# Fitting a nanobody to a Nostoc nuclear transport factor 2 family protein

A surface that mixes hydrocarbon with polar and charged groups poses a double problem: a binder must cover the greasy parts without leaving their polar neighbours buried and unpaired. The mostly helical site on this target, a nuclear transport factor 2 family protein from an unclassified Nostoc, was such a surface.

Target sequence: MSTRKVIENYYEYLNNGFAQGDLSKWVGIFAEDFVMDEQLAGRQEGVQPMAILADKMLEGYTKWIMHLRKVLVEGDQAFVLWEVEATTSNGVDINTKGANYYRVKNDKVVYLSNYHDSVPFNTDVAFTSMRT

Starting nanobody: QVQLQESGGGLVQPGGSLRLSCAASGSVSSILIIGWYRQVPGKERELVATISRRSLTVFADSARGRFTISRGNAKNTVYLQMNNLKPEDTAVYYCWSFDRSAPEGITWGQGTQVTVSS

Predicted complex (target, then binder):
């Protein structure tokens, strides 16, 4: 698969998986040695934290829809500009935007970092509970 | 504290099947992820399969399509069904869990030997 296709699958699997209550396909896109520097969750190493995060997202949110606005690819790297529509399980609506950097290898995401305004997520308990 | 006890290992011919069981006891409500790693002598332990509280499964590429992981009715037992076994599946299989209450969060079982040989 191309790097672009892996990134498109990332967003498709996240959106469809959240809507269906099953994020297994989304988590399956991450390499076993995956690393992320997620702005709310902090640094996470391995694929197992992503399985935990997926569970926490399904518990902490009733709505999670990512809108893919721009994808720029260079080799095995990508930058994505996104928008998110989310609603917490306590009924707080979040509509904001951000950017993700990705590195892809062997059709898996091996690294992710992101950048967004944290204030809209001030009531988040899913991502923030990942911090140790 | 969480304790993990494996069972179901043994000798099987290539192409055969085995079902491993892991019984968890103690502070089981604190477990976030439970599953299986394996170790070939002289190598590091490697992922086989895990299952989350909401039954999200993760598989190593070598296991995908041949192995399944599931919980028992009481949810304190986890099963690994291994089909179409190959000689390279020969290893000690460890039940493994992660929770936030333990030091480093990880618990290992004692291991059960699986040998695939003609």
């Amino acid at each position: 698969m191309s790097t672009r296709k892996v990134i498109e699958n990332y967003y498709e699997y996240l959106n469809n998986g959240f809507a269906q209550g099953d994020l297994s396909k989304w988590v399956g896109i991450f390499a076993e040695d995956f690393v992320m520097d997620e702005q709310l969750a902090g640094r996470q190493e391995g694929v197992q934290p992503m399985a935990i995060l997926a569970d926490k997202m399904l518990e902490g949110y009733t709505k999670w829809i990512m809108h893919l606005r721009k994808v720029l690819v260079e080799g095995d790297q990508a930058f994505v500009l996104w928008e998110v529509e989310a609603t917490t399980s306590n009924g707080v609506d979040i509509n904001t935007k951000g950017a993700n950097y990705y590195r892809v290898k062997n059709d898996k995401v091996v690294y992710l970092s992101n950048y967004h305004d944290s204030v809209p997520f001030n009531t988040d308990v899913a991502f923030t509970s990942m911090r140790t | 504290q969480v304790q993990l006890q494996e069972s179901g290992g043994g000798l099987v011919q290539p192409g055969g099947s085995l079902r491993l069981s892991c019984a968890a006891s103690g502070s089981v409500s604190s477990i976030l992820i439970i599953g299986w790693y394996r170790q070939v002598p002289g190598k590091e332990r490697e992922l086989v399969a895990t299952i989350s509280r909401r039954s999200l499964t993760v598989f190593a590429d070598s296991a995908r399509g041949r192995f399944t992981i599931s919980r028992g009715n009481a949810k304190n037992t986890v099963y690994l069904q291994m089909n179409n076994l190959k000689p390279e599946d020969t290893a000690v299989y460890y039940c493994w869990s992660f929770d936030r209450s333990a030091p480093e969060g990880i618990t290992w079982g004692q291991g059960t030997q699986v040998t695939v040989s003609s």

Residues are numbered sequentially along each chain, not by an antibody scheme. Every structure, gain, loss and neutral result below was estimated by computation rather than measured.

In the starting model, binder Leu32, Ile33 and Phe98 gathered around target Ile52, while binder Ile33, Thr50 and Trp96 met target Gln48. The binder's CDR2 loop hydrogen-bonded to target Asp55 and laid its Leu56 against a largely nonpolar patch. Each candidate was built from and compared with the reference, the best design so far, initially the starting nanobody.

## 1. Leu32→Ala

The CDR1 mutation Leu32→Ala ranked far lower than the reference. Leucine had rested against target Ile52, and the alanine candidate could not be placed reliably on the target. A lone methyl group probably reached too short a distance to preserve the contact.

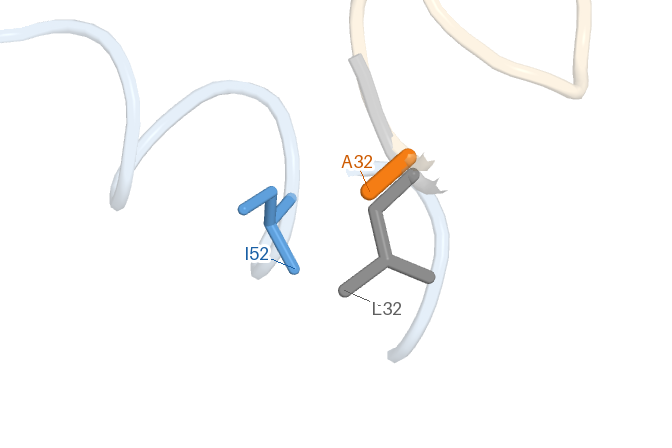
Binder Leu32→Ala beside target Ile52, with the old side chain in gray, the new one in orange and the target in blue. Only one of the repeated predictions is pictured each time, with dashes for its possible hydrogen bonds; the text goes by what most predictions agree on, which may be fewer bonds.

## 2. Ile33→Asn

Ile33→Asn, also in CDR1, was predicted to be severely damaging. Isoleucine had packed against target Gln48 and Ile52, whereas asparagine yielded no dependable binding arrangement. An amide is costly to remove from water and may have been a poor substitute for hydrocarbon here.

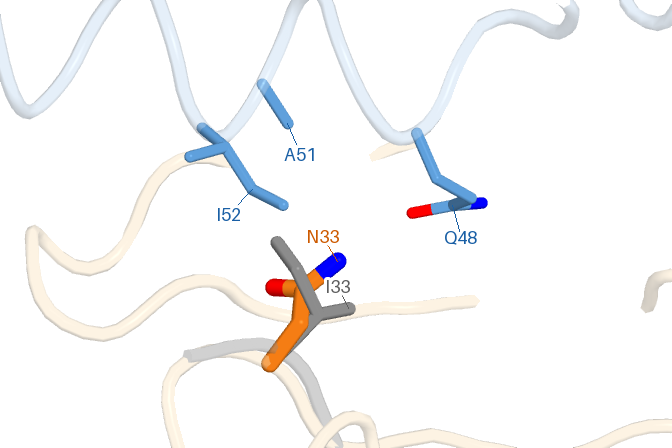
Ile33→Asn overlaid on the reference pose, with target Gln48, Ala51 and Ile52.

## 3. Ile33→Leu/Thr50→Ile/Leu56→Asp

With Ile33→Leu/Thr50→Ile/Leu56→Asp, the modelled interface deteriorated sharply. The mutations reshaped a CDR1 contact, removed the CDR2 hydroxyl that could hydrogen-bond to target Gln48, and put a charge where leucine had covered target Leu23, Ser24, Val27 and Ala51. The resulting pose was uncertain, and no single mutation could be blamed.

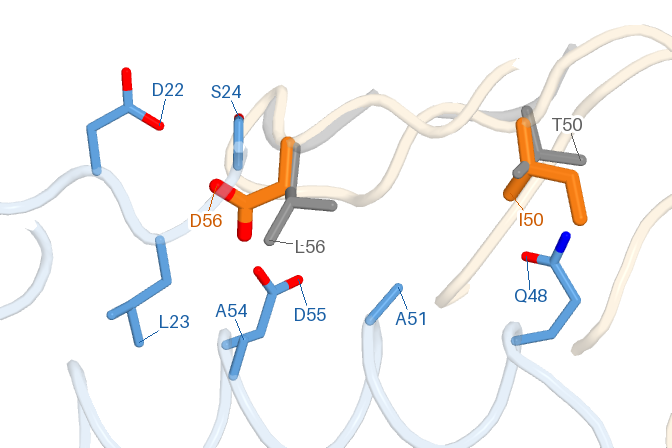
Leu56→Asp and Thr50→Ile on the reference pose, near target Leu23, Ser24, Gln48 and Ala51.

## 4. Arg54→Thr

Arg54→Thr in CDR2 was far inferior by the score. Arginine had hydrogen-bonded through its backbone to target Asp55 and lain against target Asp55 and Leu58. Threonine gave no trustworthy pose. Although it offered the same backbone groups, its short, branched side chain might have lost the packing or altered the loop's shape.

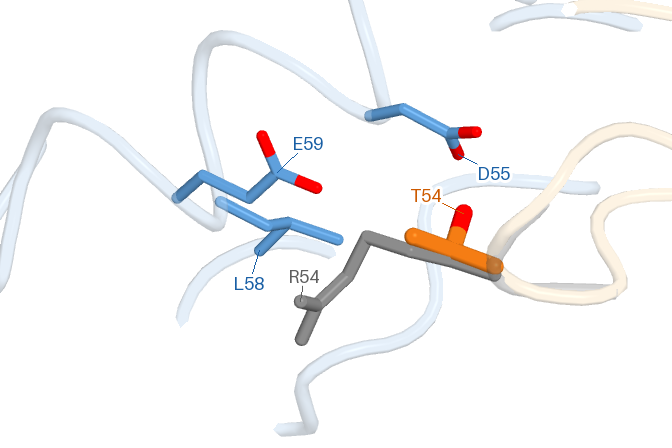
Arg54→Thr superimposed on the reference pose, with target Asp55, Leu58 and Glu59.

## 5. Thr50→Ala/Ser52→Arg/Phe98→Glu

The candidate carrying Thr50→Ala/Ser52→Arg/Phe98→Glu ranked much lower. Binder Thr50 and Ser52 had hydrogen-bonded to target Gln48 and Asp55 respectively, and Phe98 in CDR3 had touched target Ile52. No convincing complex emerged. Arginine can pair with aspartate, but any such benefit was apparently outweighed by its bulk, the lost hydroxyls, the lost aromatic ring or some combination.

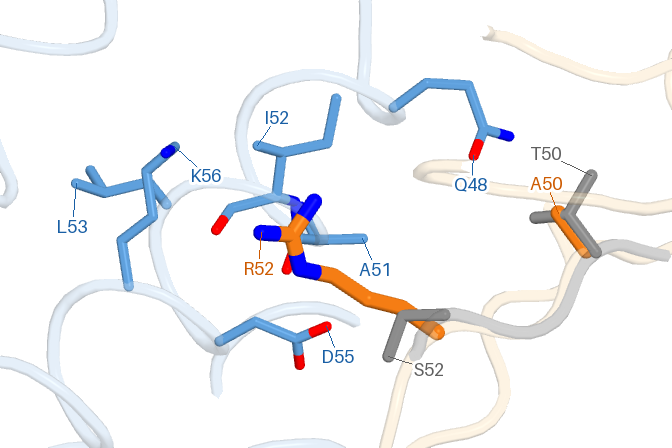
Ser52→Arg and Thr50→Ala on the reference pose, among target Gln48, Ile52, Asp55 and Lys56.

## 6. Ser52→Arg/Leu56→Asn/Phe59→Ile

Heavy damage was predicted for this CDR2 trio. Again binder Ser52 was removed from its partner, target Asp55, while an amide replaced the leucine over target Leu23 and Val27. Binder Phe59 had made no consistent target contact, though it might have supported the loop. With the binding mode unresolved, these effects could not be separated.

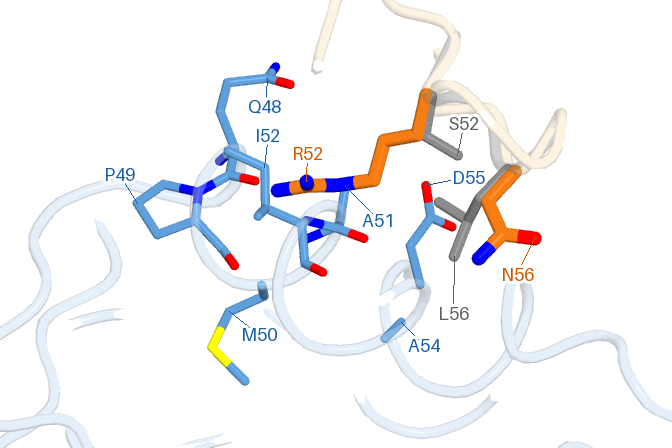
Leu56→Asn and Ser52→Arg overlaid on the reference pose, with target Ala51, Ile52, Ala54 and Asp55.

## 7. Leu32→Ile/Ser52→Tyr/Trp96→His

Leu32→Ile/Ser52→Tyr/Trp96→His, one mutation in each CDR, ranked far below the reference. The original residues had met target Ile52, Asp55 and Gln48 respectively, and their replacements could not be positioned with confidence. Tyrosine may have been too large for serine's place, although altered branching at binder position 32 or the smaller ring at 96 could also have contributed.

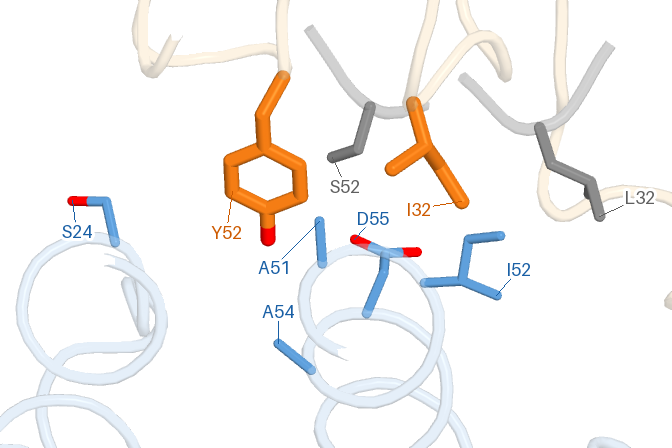
Ser52→Tyr and Leu32→Ile with target Ala51, Ile52 and Asp55.

## 8. Val58→Leu

Val58→Leu in CDR2 was inferior by the score, leaving the starting nanobody as the reference. Both side chains packed against target Val47, and the backbone of binder Thr57 gained a hydrogen bond to target Ser24. These contacts did not explain the decline; the more compact valine may simply have fitted better.

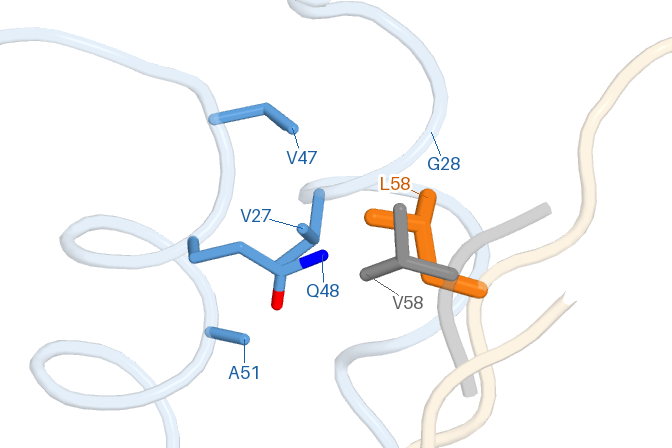
Val58→Leu near target Val27, Val47 and Gln48.

## 9. Arg100→Glu

After the CDR3 charge reversal Arg100→Glu, the modelled interface improved, and this candidate became the reference. Arginine had hydrogen-bonded to the backbone of target Ser129 but sat near target Lys56, another positive charge. Glutamate made no persistent target contact, suggesting that relief from repulsion was worth more than the lost bond.

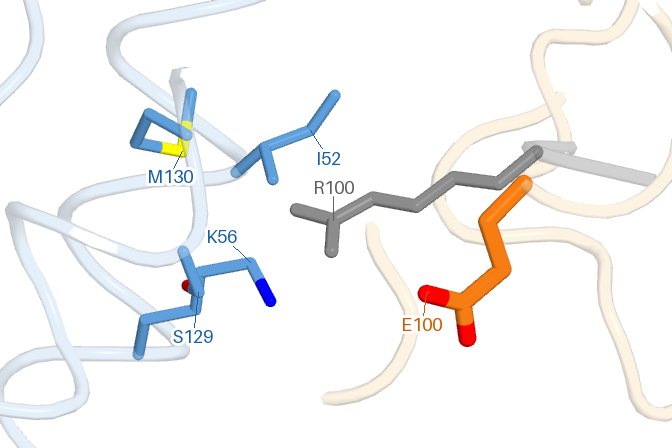
Arg100→Glu with target Ile52, Lys56 and Ser129.

## 10. Leu56→Ile

Leu56→Ile was predicted to be tolerated, ranking about level with the reference, and was not kept. Isoleucine retained the contacts with target Leu23, Ser24, Val27 and Ala51 and also reached target Asp22 and Ala54. The backbone bond from binder Thr57 to target Ser24 appeared too. This patch seemed to accept either isomer, with no clear reward for the wider contact.

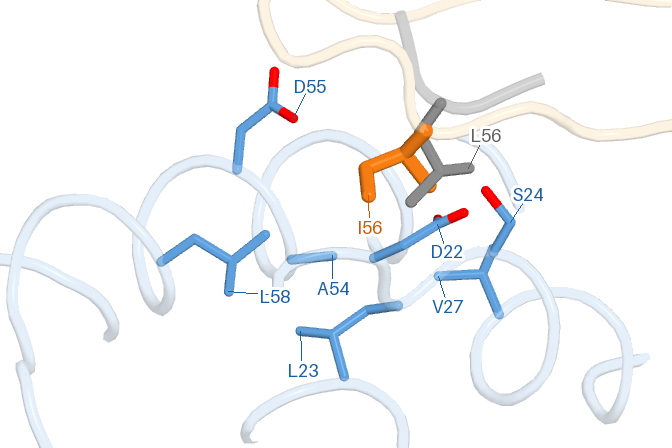
Leu56→Ile among target Asp22, Leu23, Ser24, Val27 and Ala54.

## 11. Leu32→Asn

Leu32→Asn ranked lower and was set aside. Asparagine still lay against target Ile52, and binder Glu100 gained a salt bridge to target Lys56. In this background, the new ion pair perhaps failed to repay the cost of placing a polar amide against hydrocarbon.

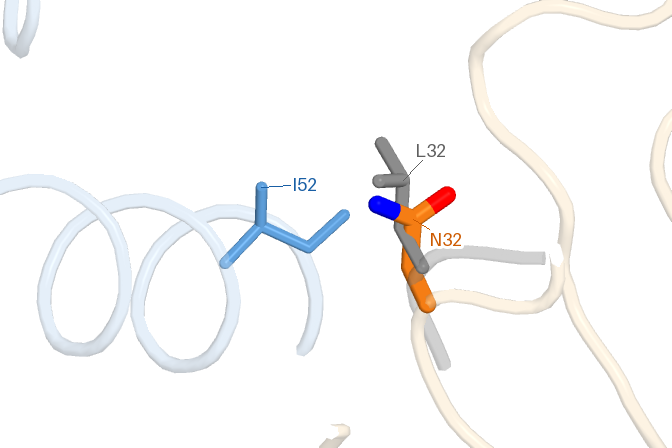
Leu32→Asn beside target Ile52.

## 12. Leu32→Phe

Leu32→Phe made the modelled interface deteriorate greatly. The ring touched target Lys56 as well as Ile52, and binder Thr57 gained its backbone bond to target Ser24, but binder Arg54 lost a contact with target Glu59. The larger side chain may have shifted the loops unfavorably, although the contacts hardly accounted for so large a drop.

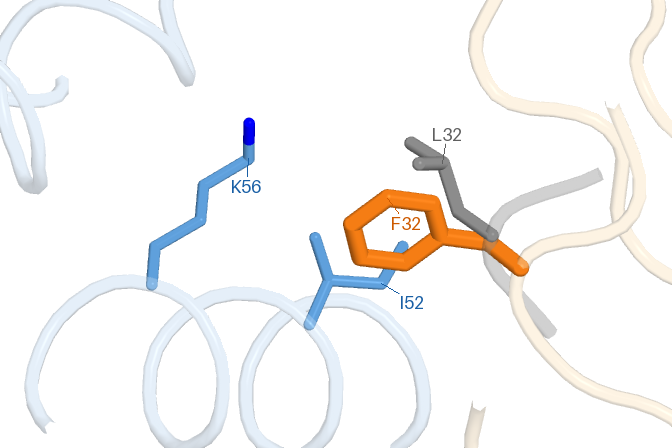
Leu32→Phe with target Ile52 and Lys56.

## 13. Ser55→Asn/Leu56→Ile/Ile106→Glu

Ser55→Asn/Leu56→Ile/Ile106→Glu was superior by the score, and all three mutations joined Glu100 in the reference. Binder Asn55 grazed target Asp22 and Ser24, where serine had made no lasting contact. Binder Ile56 covered target Asp22, Leu23, Val27, Ala51 and Ala54, while target Ser24 now bonded to the backbone of binder Thr57. Position 106 in CDR3 had no regular target partner before or after.

Since Leu56→Ile alone had been neutral, the gain probably required at least one of the other mutations, but neither was isolated.

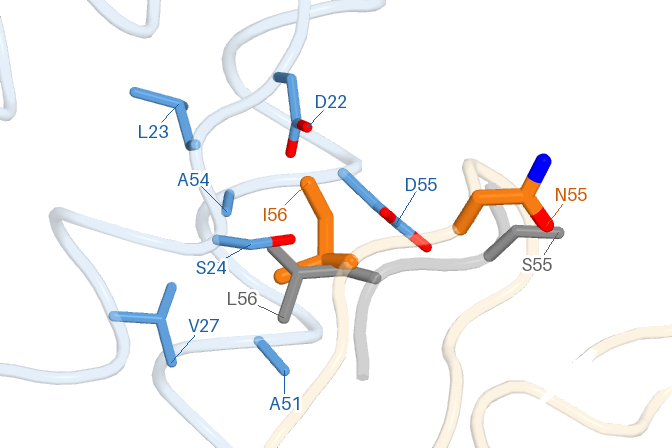
Leu56→Ile and Ser55→Asn near target Asp22, Leu23, Ser24 and Val27.

## 14. Glu100→Tyr

Glu100→Tyr left the ranking essentially unchanged, so glutamate stayed. Neither side chain engaged the target consistently. That an uncharged residue served about as well supported the inference that the earlier gain here came mainly from removing arginine.

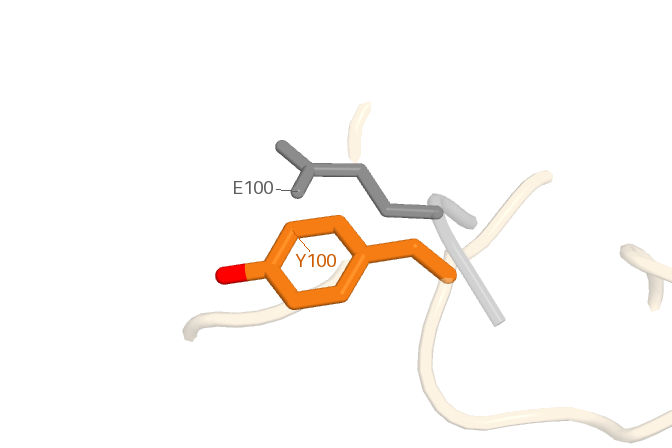
Glu100→Tyr, with no target residue close enough to be drawn.

## 15. Ile33→Thr/Arg54→Met/Ile56→Asp

Ile33→Thr/Arg54→Met/Ile56→Asp was predicted to be highly damaging. It trimmed the hydrocarbon facing target Gln48 and Ile52, replaced the arginine along target Asp55 and Leu58, and introduced a carboxylate at a position that had touched target Leu23, Val27 and the acidic Asp22. No reliable pose was found. Charge burial and repulsion were plausible causes, but aspartate had not been tried alone.

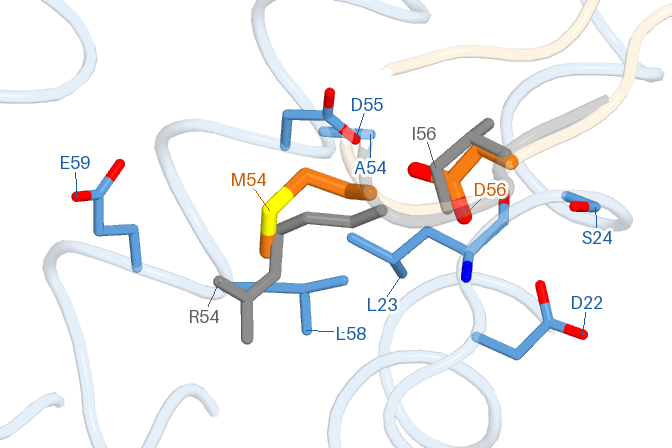
Ile56→Asp and Arg54→Met on the reference pose, with target Asp22, Leu23, Asp55 and Leu58.

## 16. Leu32→Asn

Leu32→Asn, now made on the updated reference, was predicted to be advantageous and was carried forward. As in candidate 11, asparagine kept leucine's contact with target Ile52, and binder Glu100 formed a salt bridge with target Lys56.

The contacts therefore did not explain why the same mutation had ranked lower before. The backgrounds differed only by Ser55→Asn/Leu56→Ile/Ile106→Glu, which may have subtly changed how the nanobody sat, though variation in the prediction could not be excluded.

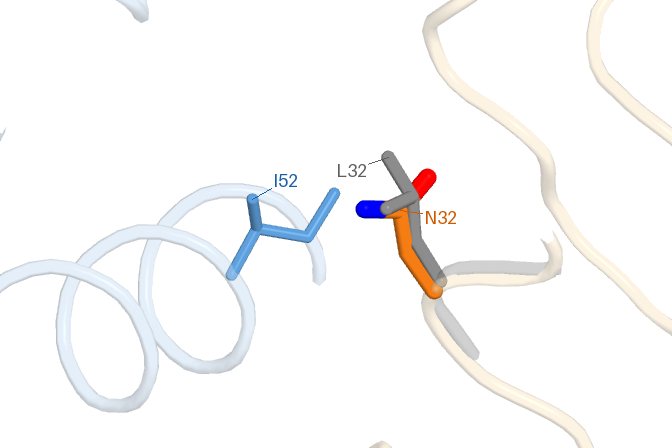
Leu32→Asn next to target Ile52.

## 17. Ile56→Tyr

Ile56→Tyr ranked far lower and was discarded. Isoleucine had fitted against target Asp22, Leu23, Ser24, Val27, Ala51 and Ala54, whereas tyrosine left the nanobody's placement in doubt. Its long, rigid phenol group was probably too large for a patch that had accommodated both leucine and isoleucine.

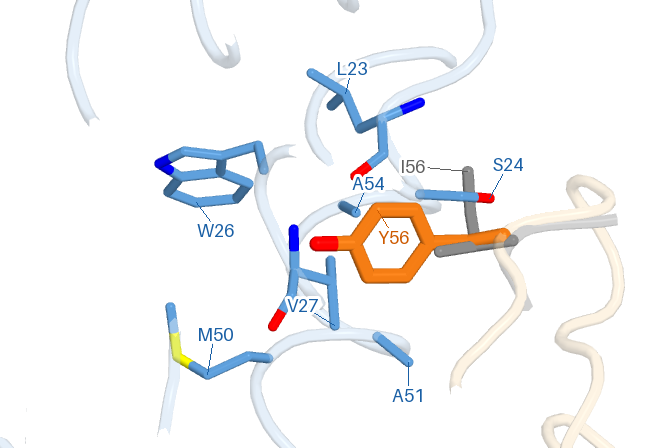
Ile56→Tyr overlaid on the reference pose, with target Leu23, Trp26, Val27 and Ala51.

## The resulting design and what the target favors

Candidate 16 was the best overall. It carried Leu32→Asn/Ser55→Asn/Leu56→Ile/Arg100→Glu/Ile106→Glu, ranked far higher than the starting nanobody and had a confidently predicted interface.

Final nanobody: QVQLQESGGGLVQPGGSLRLSCAASGSVSSINIIGWYRQVPGKERELVATISRRNITVFADSARGRFTISRGNAKNTVYLQMNNLKPEDTAVYYCWSFDESAPEGETWGQGTQVTVSS

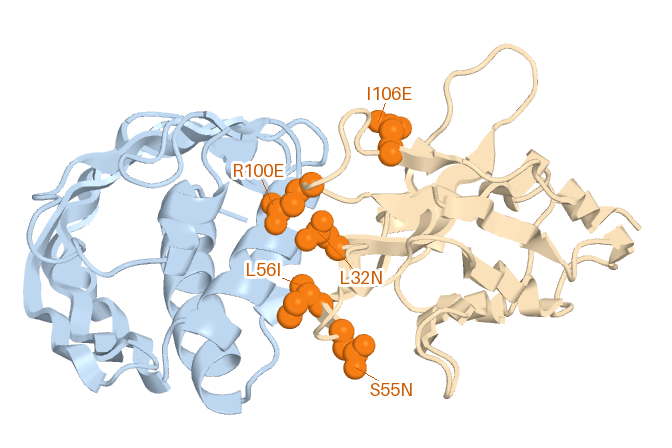
The whole final complex, with the target in pale blue, the binder in pale orange and side chains that differ from the start as orange spheres.

The predictions favored medium-sized aliphatic side chains over the target's nonpolar surfaces: binder Ile33 against target Gln48 and Ile52, isoleucine or leucine at binder position 56 over target Leu23, Val27 and Ala51, and binder Val58 against target Val47. They also favored keeping the long side chain of binder Arg54 along target Asp55, Leu58 and Glu59.

The best model retained the small hydroxyl-bearing binder residues Thr50 and Ser52 as partners for target Gln48 and Asp55, and the aromatic binder residues Trp96 and Phe98 against target Gln48 and Ile52. These were changed only in combinations, so their individual importance remained uncertain. Near target Lys56, binder position 100 fared better without a positive charge, and glutamate ultimately formed a salt bridge. Binder position 32 suited leucine or the similarly sized asparagine, depending on the background.

The predictions argued against very small or aromatic residues at binder position 32, a polar one at 33, and a bulky ring at 56. Less directly, they disfavored bulk at binder position 52 and polar or charged groups at 56. An added contact alone was a poor guide, since the bond from binder Thr57 to target Ser24 accompanied higher, lower and unchanged rankings alike.